# Side-chain changes in a minibinder against ribonuclease P protein

The starting design was a 76-residue helical minibinder that laid its first helix across the ribonuclease P protein component of Panacagrimonas. All structures and binding outcomes here were computed, not measured.

Target sequence: MTGFPRSVRLLRPAEFKRVISEGRKRRSSSFTAFEHAGQGDGAKFGITVSRKAMPRSVDRNRFKRIARESFRAAMPLPSCDVVIMAAHGARTIDRRQLATELQEYWRRLRERWPASSSS

Starting design: PLSDDMMEDFFAEFIDWLFEFLRNHPASKEELAEARRIYLERQRDDTLAANPDASEELKQEIREFLAEMFRAFTQQ

A model of the two together, with the target as the first chain:
Amino acid sequence: MTGFPRSVRLLRPAEFKRVISEGRKRRSSSFTAFEHAGQGDGAKFGITVSRKAMPRSVDRNRFKRIARESFRAAMPLPSCDVVIMAAHGARTIDRRQLATELQEYWRRLRERWPASSSS
Amino acid sequence: PLSDDMMEDFFAEFIDWLFEFLRNHPASKEELAEARRIYLERQRDDTLAANPDASEELKQEIREFLAEMFRAFTQQ
């Protein structure tokens, strides 16, 4: 998977609501992740960065870019729908720390959702 | 046309409001449903007022997306 096409993005309200409401919450210092079993068509990824979390648009766009790059670099991922929500303290976290936290998040996600299992 | 970034921004602001609302006090299902309706109607009106030069097509897409968001968060 290359780039960040709409096919891997969570943009539909119903999909977003399902992940936020029914998914498992995982907290980090830079973000909260909500993760839910996917719909069988691979991993999907949504990002939310509120103005309260980051008042400046350049900072919000940087957060989104780093998060998207981390998702791309972590592929292939199991069929899991994930929403990353920036924490209010995220503006005090530098880019290296954010990238490291995201890399660790994706690594642990693969451990929770094996790509395949043999019986 | 309504951009992916605008959709994400609507979600981000709504979810941030929702979690703050729930953190500050418990609410009945009826109180939460009413508060969500009021919030999303205000978000729609404020967004349209802030974008008076947006095309009628974009304005309609904004209305439709926020309506879809309202329906999604009121279903069980």
């Amino acid at each position: 998977m290359t780039g960040f096409p709409r096919s891997v993005r969570l943009l539909r309200p119903a999909e977003f609501k399902r992940v936020i409401s029914e998914g498992r919450k995982r907290r980090s210092s830079s973000f909260t992740a909500f993760e839910h079993a996917g719909q069988g068509d691979g991993a999907k990824f949504g990002i939310t960065v509120s103005r309260k979390a980051m008042p400046r648009s350049v900072d919000r766009n940087r957060f989104k870019r780093i998060a998207r790059e981390s998702f791309r670099a972590a592929m292939p991922l199991p069929s899991c729908d994930v929403v990353i929500m920036a924490a209010h303290g995220a503006r005090t976290i530098d880019r290296r720390q954010l990238a490291t936290e995201l890399q660790e998040y994706w690594r642990r996600l693969r451990e929770r959702w094996p790509a395949s299992s043999s019986s | 046309p309504l951009s992916d970034d605008m959709m994400e921004d609507f979600f981000a602001e709504f979810i941030d409001w929702l979690f703050e609302f729930l953190r500050n006090h418990p609410a009945s299902k009826e109180e939460l449903a009413e508060a969500r309706r009021i919030y999303l109607e205000r978000q729609r009106d404020d967004t349209l007022a802030a974008n008076p030069d947006a095309s009628e097509e974009l304005k309609q897409e904004i209305r439709e997306f926020l309506a879809e968001m309202f329906r999604a968060f009121t279903q069980q």

In helix 1, binder D4, D5, E8 and D9 formed salt bridges with a basic patch made of target R6, R9, K64 and R68. Binder M7, F11 and F19 covered a hydrophobic surface including target L11, F16, I20 and M85, while binder A12, E13 and D16 followed the target's T48 to K52 stretch. Helix 3 gathered around target P13.

## Step 1: L2Y/D16S/E20Q

L2Y/D16S/E20Q was predicted to be strongly deleterious, and the binder could not be placed reliably. Binder D16 had touched target S50 and K52 and hydrogen bonded to H88, whereas the other two positions contributed little contact. Serine may have been too short, though that change was not isolated.

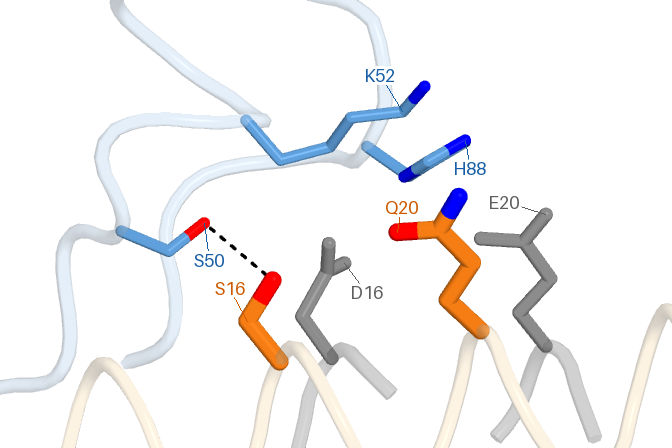
D16S and E20Q, with old side chains gray, new ones orange, and target S50, K52 and H88 blue. These views use one predicted model apiece and draw its polar contacts as dashes; the description keeps to bonds found in a majority of the models.

## Step 2: A12V/E13N/F19I

A12V/E13N/F19I came out far behind the start in the prediction. Binder A12 had fitted against target T48, V49 and S50, but valine only grazed I47 and T48. Asparagine lost the hydrogen bond to the target R51 backbone, and isoleucine kept target M85 while losing I20 and F34.

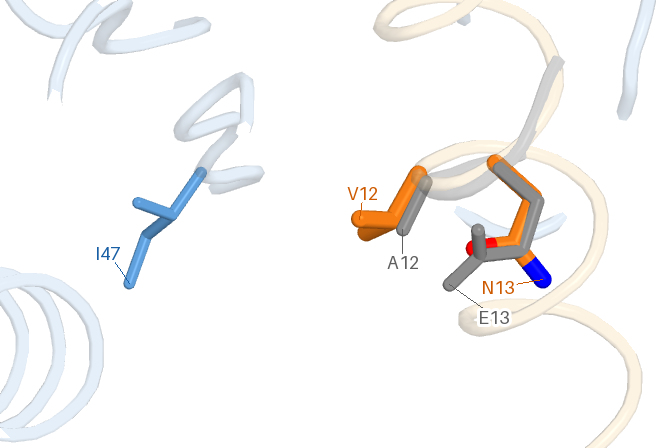
A12V and E13N near target I47, with the old binder superimposed on the new pose.

## Step 3: M7Q/E13Y/E20Q

M7Q/E13Y/E20Q sharply reduced predicted binding, leaving no dependable pose. Glutamine made the side chain facing target L11 polar, and tyrosine replaced an acid beside target R51 with a bulky ring. Either could have contributed.

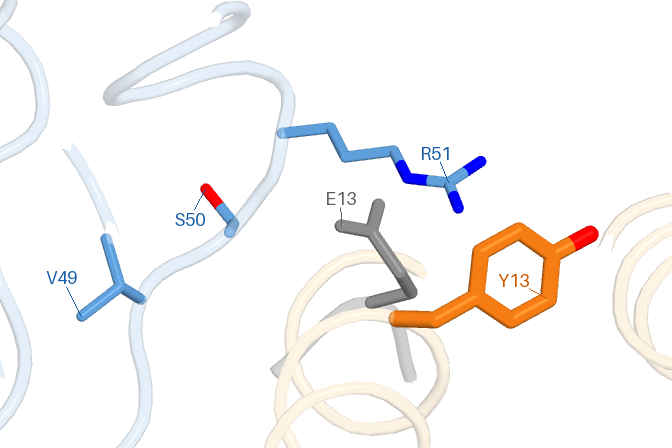
E13Y with target V49, S50 and R51.

## Step 4: M7Q/D9R/I15V

M7Q/D9R/I15V was expected to hurt badly. Binder Q7 scarcely reached target L11, and the charge reversal at position 9 removed the salt bridge to target K64. New packing of binder V15 against target F16 apparently could not compensate.

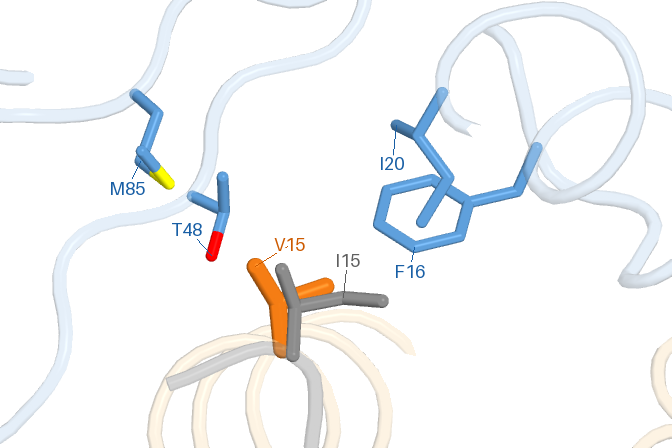
I15V with target F16, I20, T48 and M85.

## Step 5: M7F/F65V

M7F/F65V came out behind in the prediction. The new ring reached beyond target L11 to R12, P13 and F16, but binder V65 let go of target P13, and binder D4 lost its salt bridge to target R9. Broader contact at one position did not ensure a better interface.

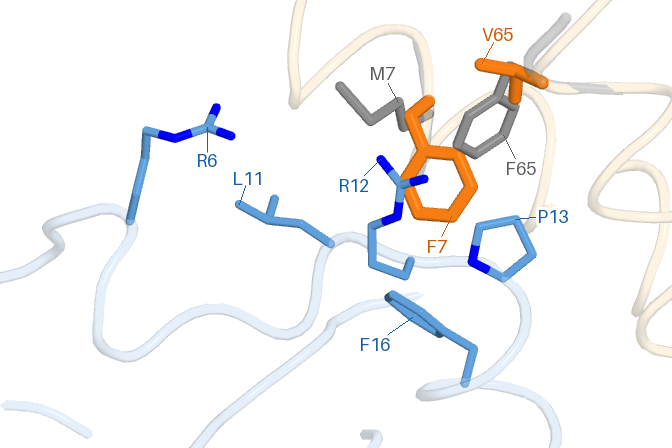
M7F and F65V with target L11, R12, P13 and F16.

## Step 6: E8P/D9P/A72M

E8P/D9P/A72M was predicted to be highly deleterious, and no convincing complex emerged. The prolines removed acids that had paired with target R9, K64 and R68. Lacking a backbone NH, they probably also disrupted helix 1.

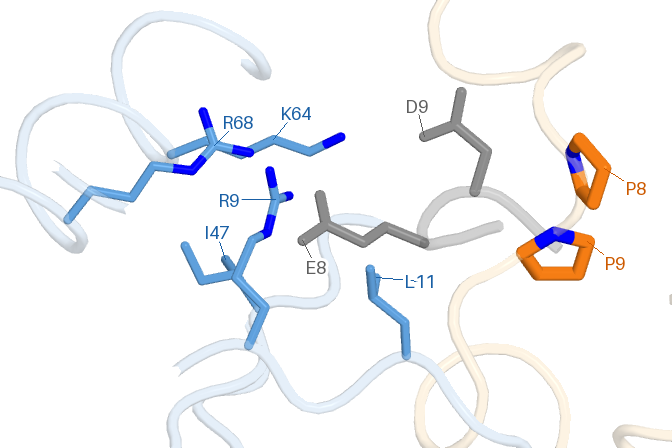
E8P and D9P, overlaid on the earlier pose, with target R9, K64 and R68.

## Step 7: D4P/F19Y/A72G

With D4P/F19Y/A72G, predicted binding was reduced. Proline kept the packing against target R6, R9 and L11, without the salt bridges. Tyrosine only brushed target F34 and M85, perhaps because its hydroxyl suited that nonpolar surface poorly, and glycine gave up contact with target P13.

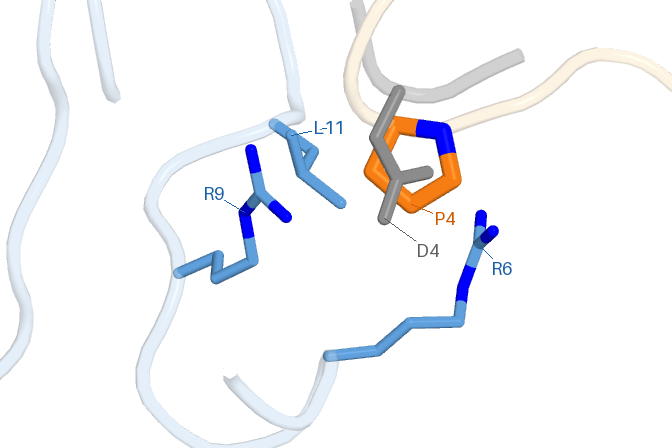
D4P with target R6, R9 and L11.

## Step 8: A12V/E68D

A12V/E68D was expected to hurt. Valine held target T48 but lost V49 and S50, and neighboring binder E13 lost its backbone hydrogen bond with target R51, suggesting that a branched side chain pushed the helix away. The shorter binder D68 no longer paired with target R12.

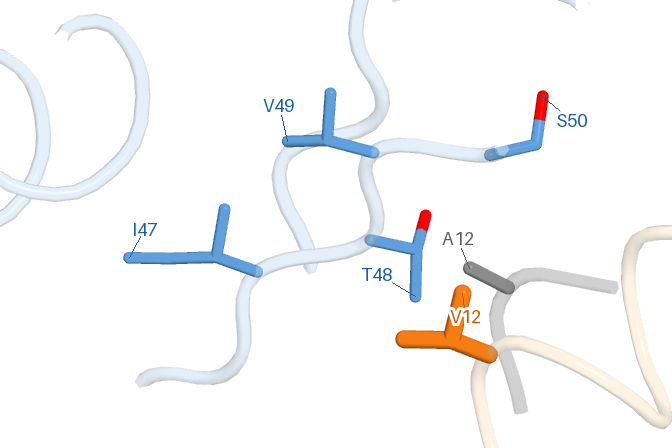
A12V with target I47, T48, V49 and S50.

## Step 9: A12V/D16N/E20Y

A12V/D16N/E20Y fell far behind in the prediction, with the binder's placement uncertain. Valine again enlarged a closely fitted position, while asparagine removed the negative charge beside target K52. Together they may have loosened the hold on that loop.

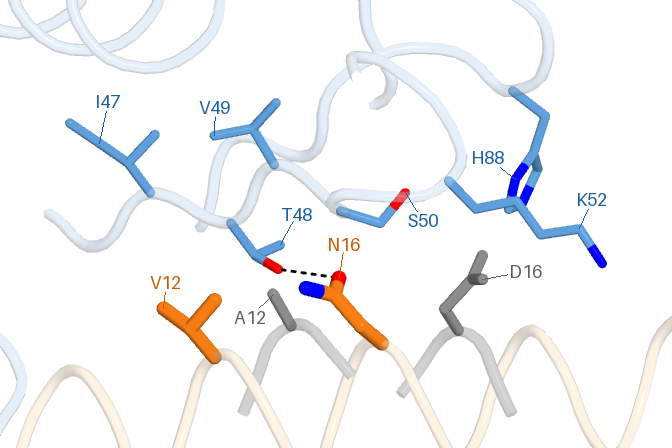
A12V and D16N with target T48, S50, K52 and H88.

## Step 10: D9L/F11H/F73Q

D9L/F11H/F73Q greatly reduced predicted binding, so the start remained the best design so far. There was no trustworthy pose to inspect. Possible causes were the loss of an acid facing target K64 and of phenylalanines that had covered target L11, P13, F16 and K17.

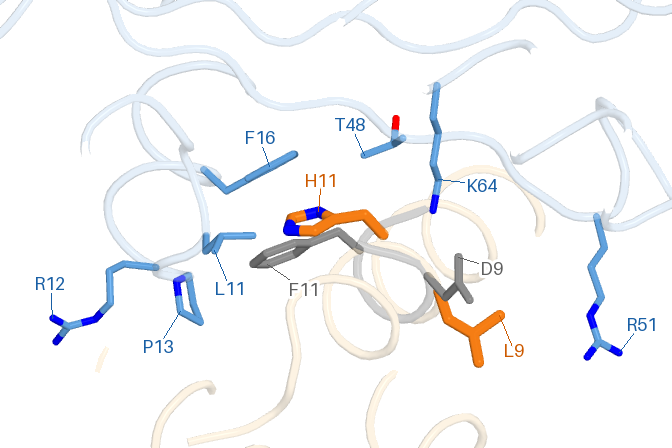
F11H and D9L, overlaid on the earlier pose, with target L11, P13, F16 and K64.

## Step 11: F11M/D16E

F11M/D16E was predicted to be beneficial and became the best design so far. Methionine kept target P13 and F16 but released L11. Glutamate preserved the hydrogen bond to target H88 and added one to S50, plausibly through longer reach with the same charge. Binder I15 also settled against target I20. Neither change was tested alone.

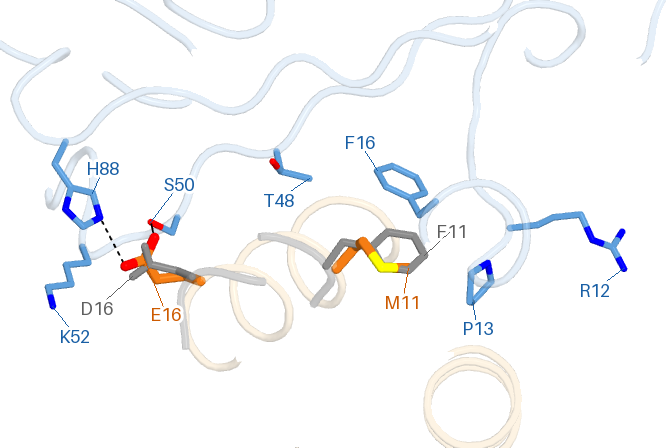
D16E and F11M with target P13, F16, S50, K52 and H88.

## Step 12: D4P/M7V/I15L

Adding D4P/M7V/I15L improved predicted binding, and all three changes were carried forward. Binder V7 rested on target L11, which methionine had by then only skimmed, and binder L15 reached target M85 as well as I20.

Proline gave up salt bridges but stayed against target R9 and L11, and it is generally tolerated at the start of a helix. Hydrogen bonds also formed from the binder L2 backbone to target R6, and from binder E8 to the target I47 backbone. Closer fit may have outweighed the lost charge pairs.

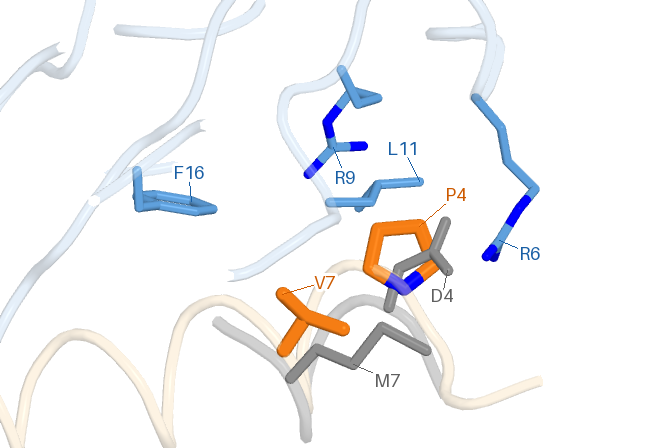
D4P and M7V with target R6, R9, L11 and F16.

## Step 13: L2Y/E16D/F19L

L2Y/E16D/F19L came out far behind the step 12 design in the prediction. Binder Y2 retained the backbone hydrogen bond to target R6. However, aspartate lost the hydrogen bond to target S50, and leucine held target M85 without I20, so shorter reach at both sites was a likely cause.

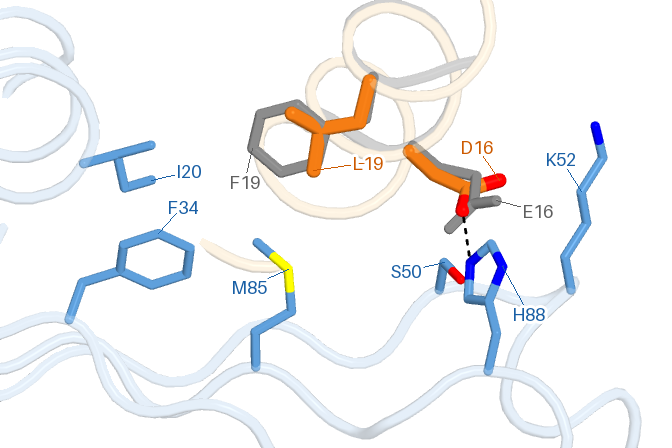
E16D and F19L with target I20, S50, M85 and H88.

## Step 14: P1Q/P26D

P1Q/P26D was predicted to be strongly deleterious. Neither proline had made substantial target contact, yet binder L2 lost target R6, and binder P4 moved from target R9 and L11 to L10. Contacts at the changed positions did not explain this, though P26 may have helped shape the binder.

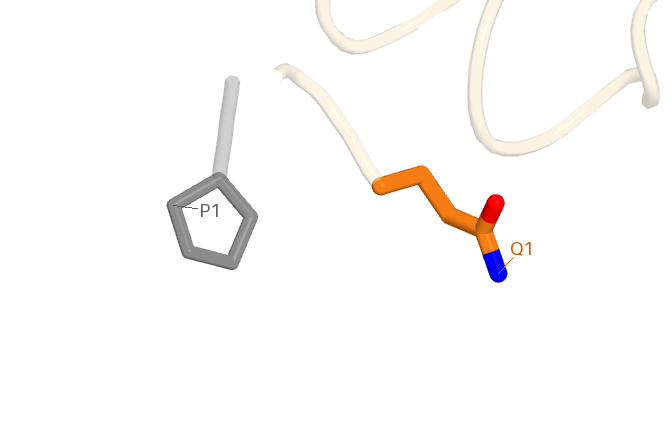
P1Q, with the old binder superimposed on the new pose and no target residue near enough to draw.

## Step 15: E8R/E68D

E8R/E68D was expected to hurt. Binder E8 had paired with target R9 and hydrogen bonded to the I47 backbone. Arginine instead brought positive charge close to target R9, K64 and R68, making repulsion likely. Binder position 68 still touched target P13.

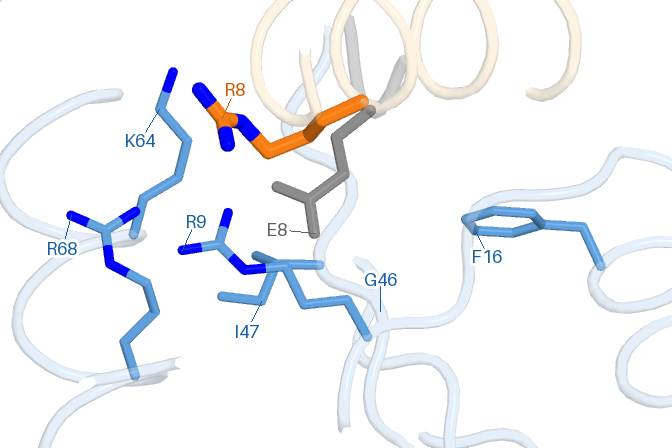
E8R with target R9, I47, K64 and R68.

## Step 16: E8Y/E13Y/E68A

Predicted binding dropped steeply with E8Y/E13Y/E68A, and no reliable arrangement was found. The tyrosines replaced glutamates that had paired with target R9 and R51 and bonded to the target backbone, roles that large neutral rings probably could not fill.

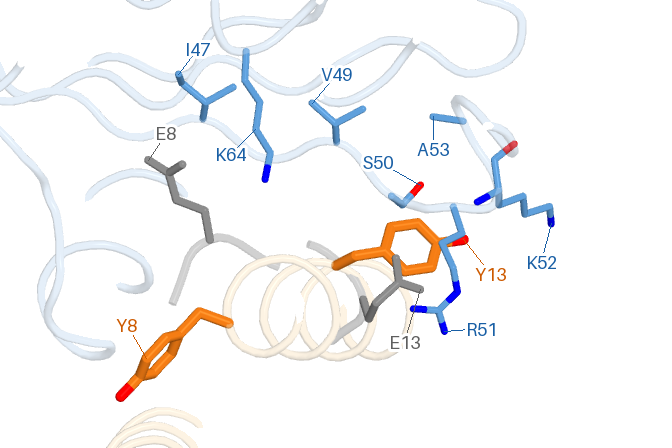
E13Y and E8Y, overlaid on the earlier pose, with target I47, S50, R51 and K64.

## Step 17: P1R/E8L/F65E

P1R/E8L/F65E was predicted to be severely deleterious, leaving the pose unresolved. Leucine could not reproduce the polar contacts with target R9 and I47, and glutamate put a charge where a ring had covered target P13. Both were plausible costs.

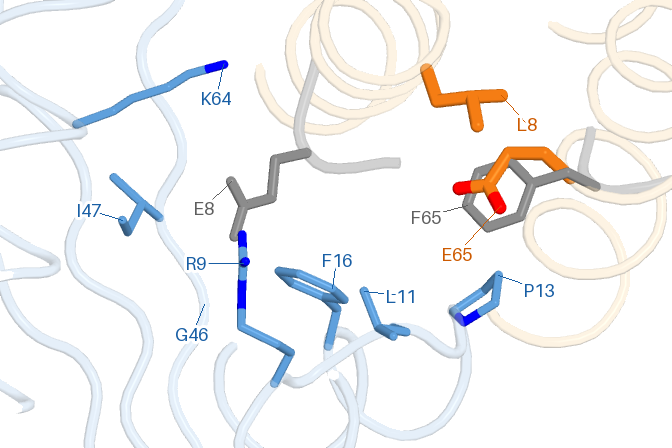
E8L and F65E, overlaid on the earlier pose, with target R9, P13 and I47.

## Step 18: P1Q/R36I/D53G

P1Q/R36I/D53G came out ahead of the step 12 design in the prediction and was kept. Binder Q1, like proline, only grazed target R6, and binder positions 36 and 53 made no lasting target contact before or after. The contacts did not explain the gain, which may have arisen within the binder's fold.

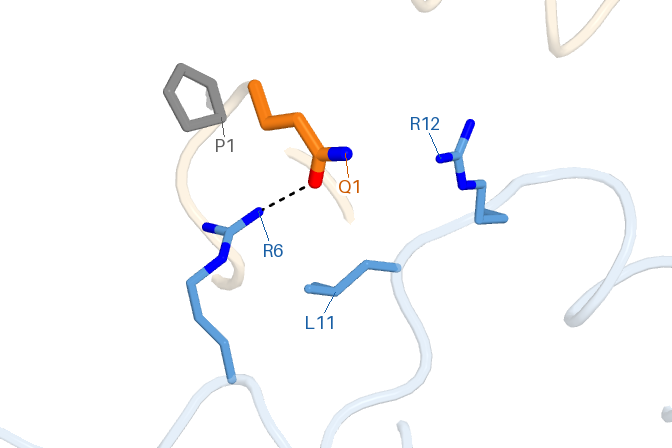
P1Q with target R6, L11 and R12.

## Step 19: Q1V/V7M

Q1V/V7M reduced predicted binding relative to step 18. Binder V7 had touched target L11 and F16, but methionine held only L11, and binder E8 lost its contacts with target I47. The compact valine may have seated the helix better, although position 1 changed too.

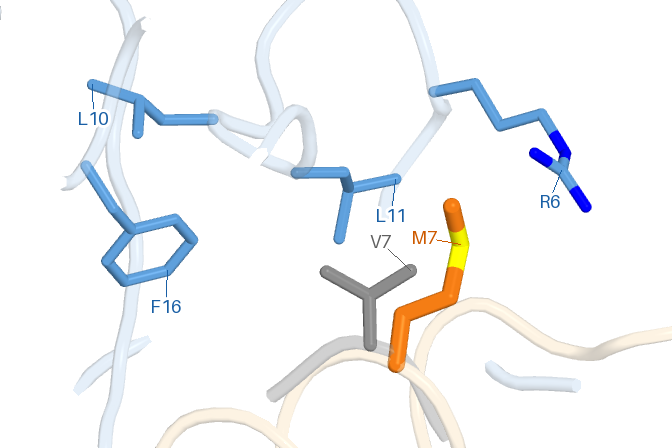
V7M with target R6, L10, L11 and F16.

## The resulting design

The best design overall came from step 18. It carried P1Q/D4P/M7V/F11M/I15L/D16E/R36I/D53G and finished far ahead of the start in the prediction, with a confidently modelled interface.

Final design: QLSPDMVEDFMAEFLEWLFEFLRNHPASKEELAEAIRIYLERQRDDTLAANPGASEELKQEIREFLAEMFRAFTQQ

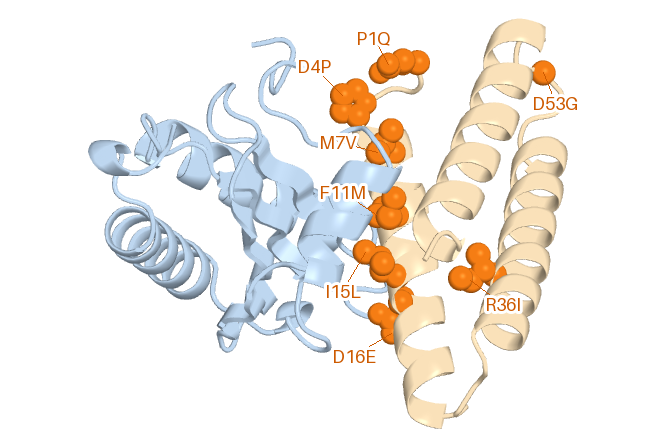
The final complex, with the target pale blue, the binder pale orange and side chains that differ from the start as orange spheres.

## What this target wants from a binder

The predictions favored a helix with acids at binder positions 5, 8 and 9, facing target R9, K64 and R68. Along target T48 to K52, they favored a small binder A12 followed by glutamates at 13 and 16, the latter hydrogen bonding to target S50 and H88.

The preferred nonpolar face combined binder P4, V7, M11, L15 and F19, running from target L11 across F16 and I20 to M85. Binder F65, M69 and A72 covered target P13, with E68 beside target R12.

Designs fared worse when they replaced the binder's acids at 8, 9 or 13, put prolines within helix 1 beyond its start, placed valine at 12, shortened or neutralized 16, or gave up F19 or F65. Because every step combined changes, these single-position preferences remain inferences.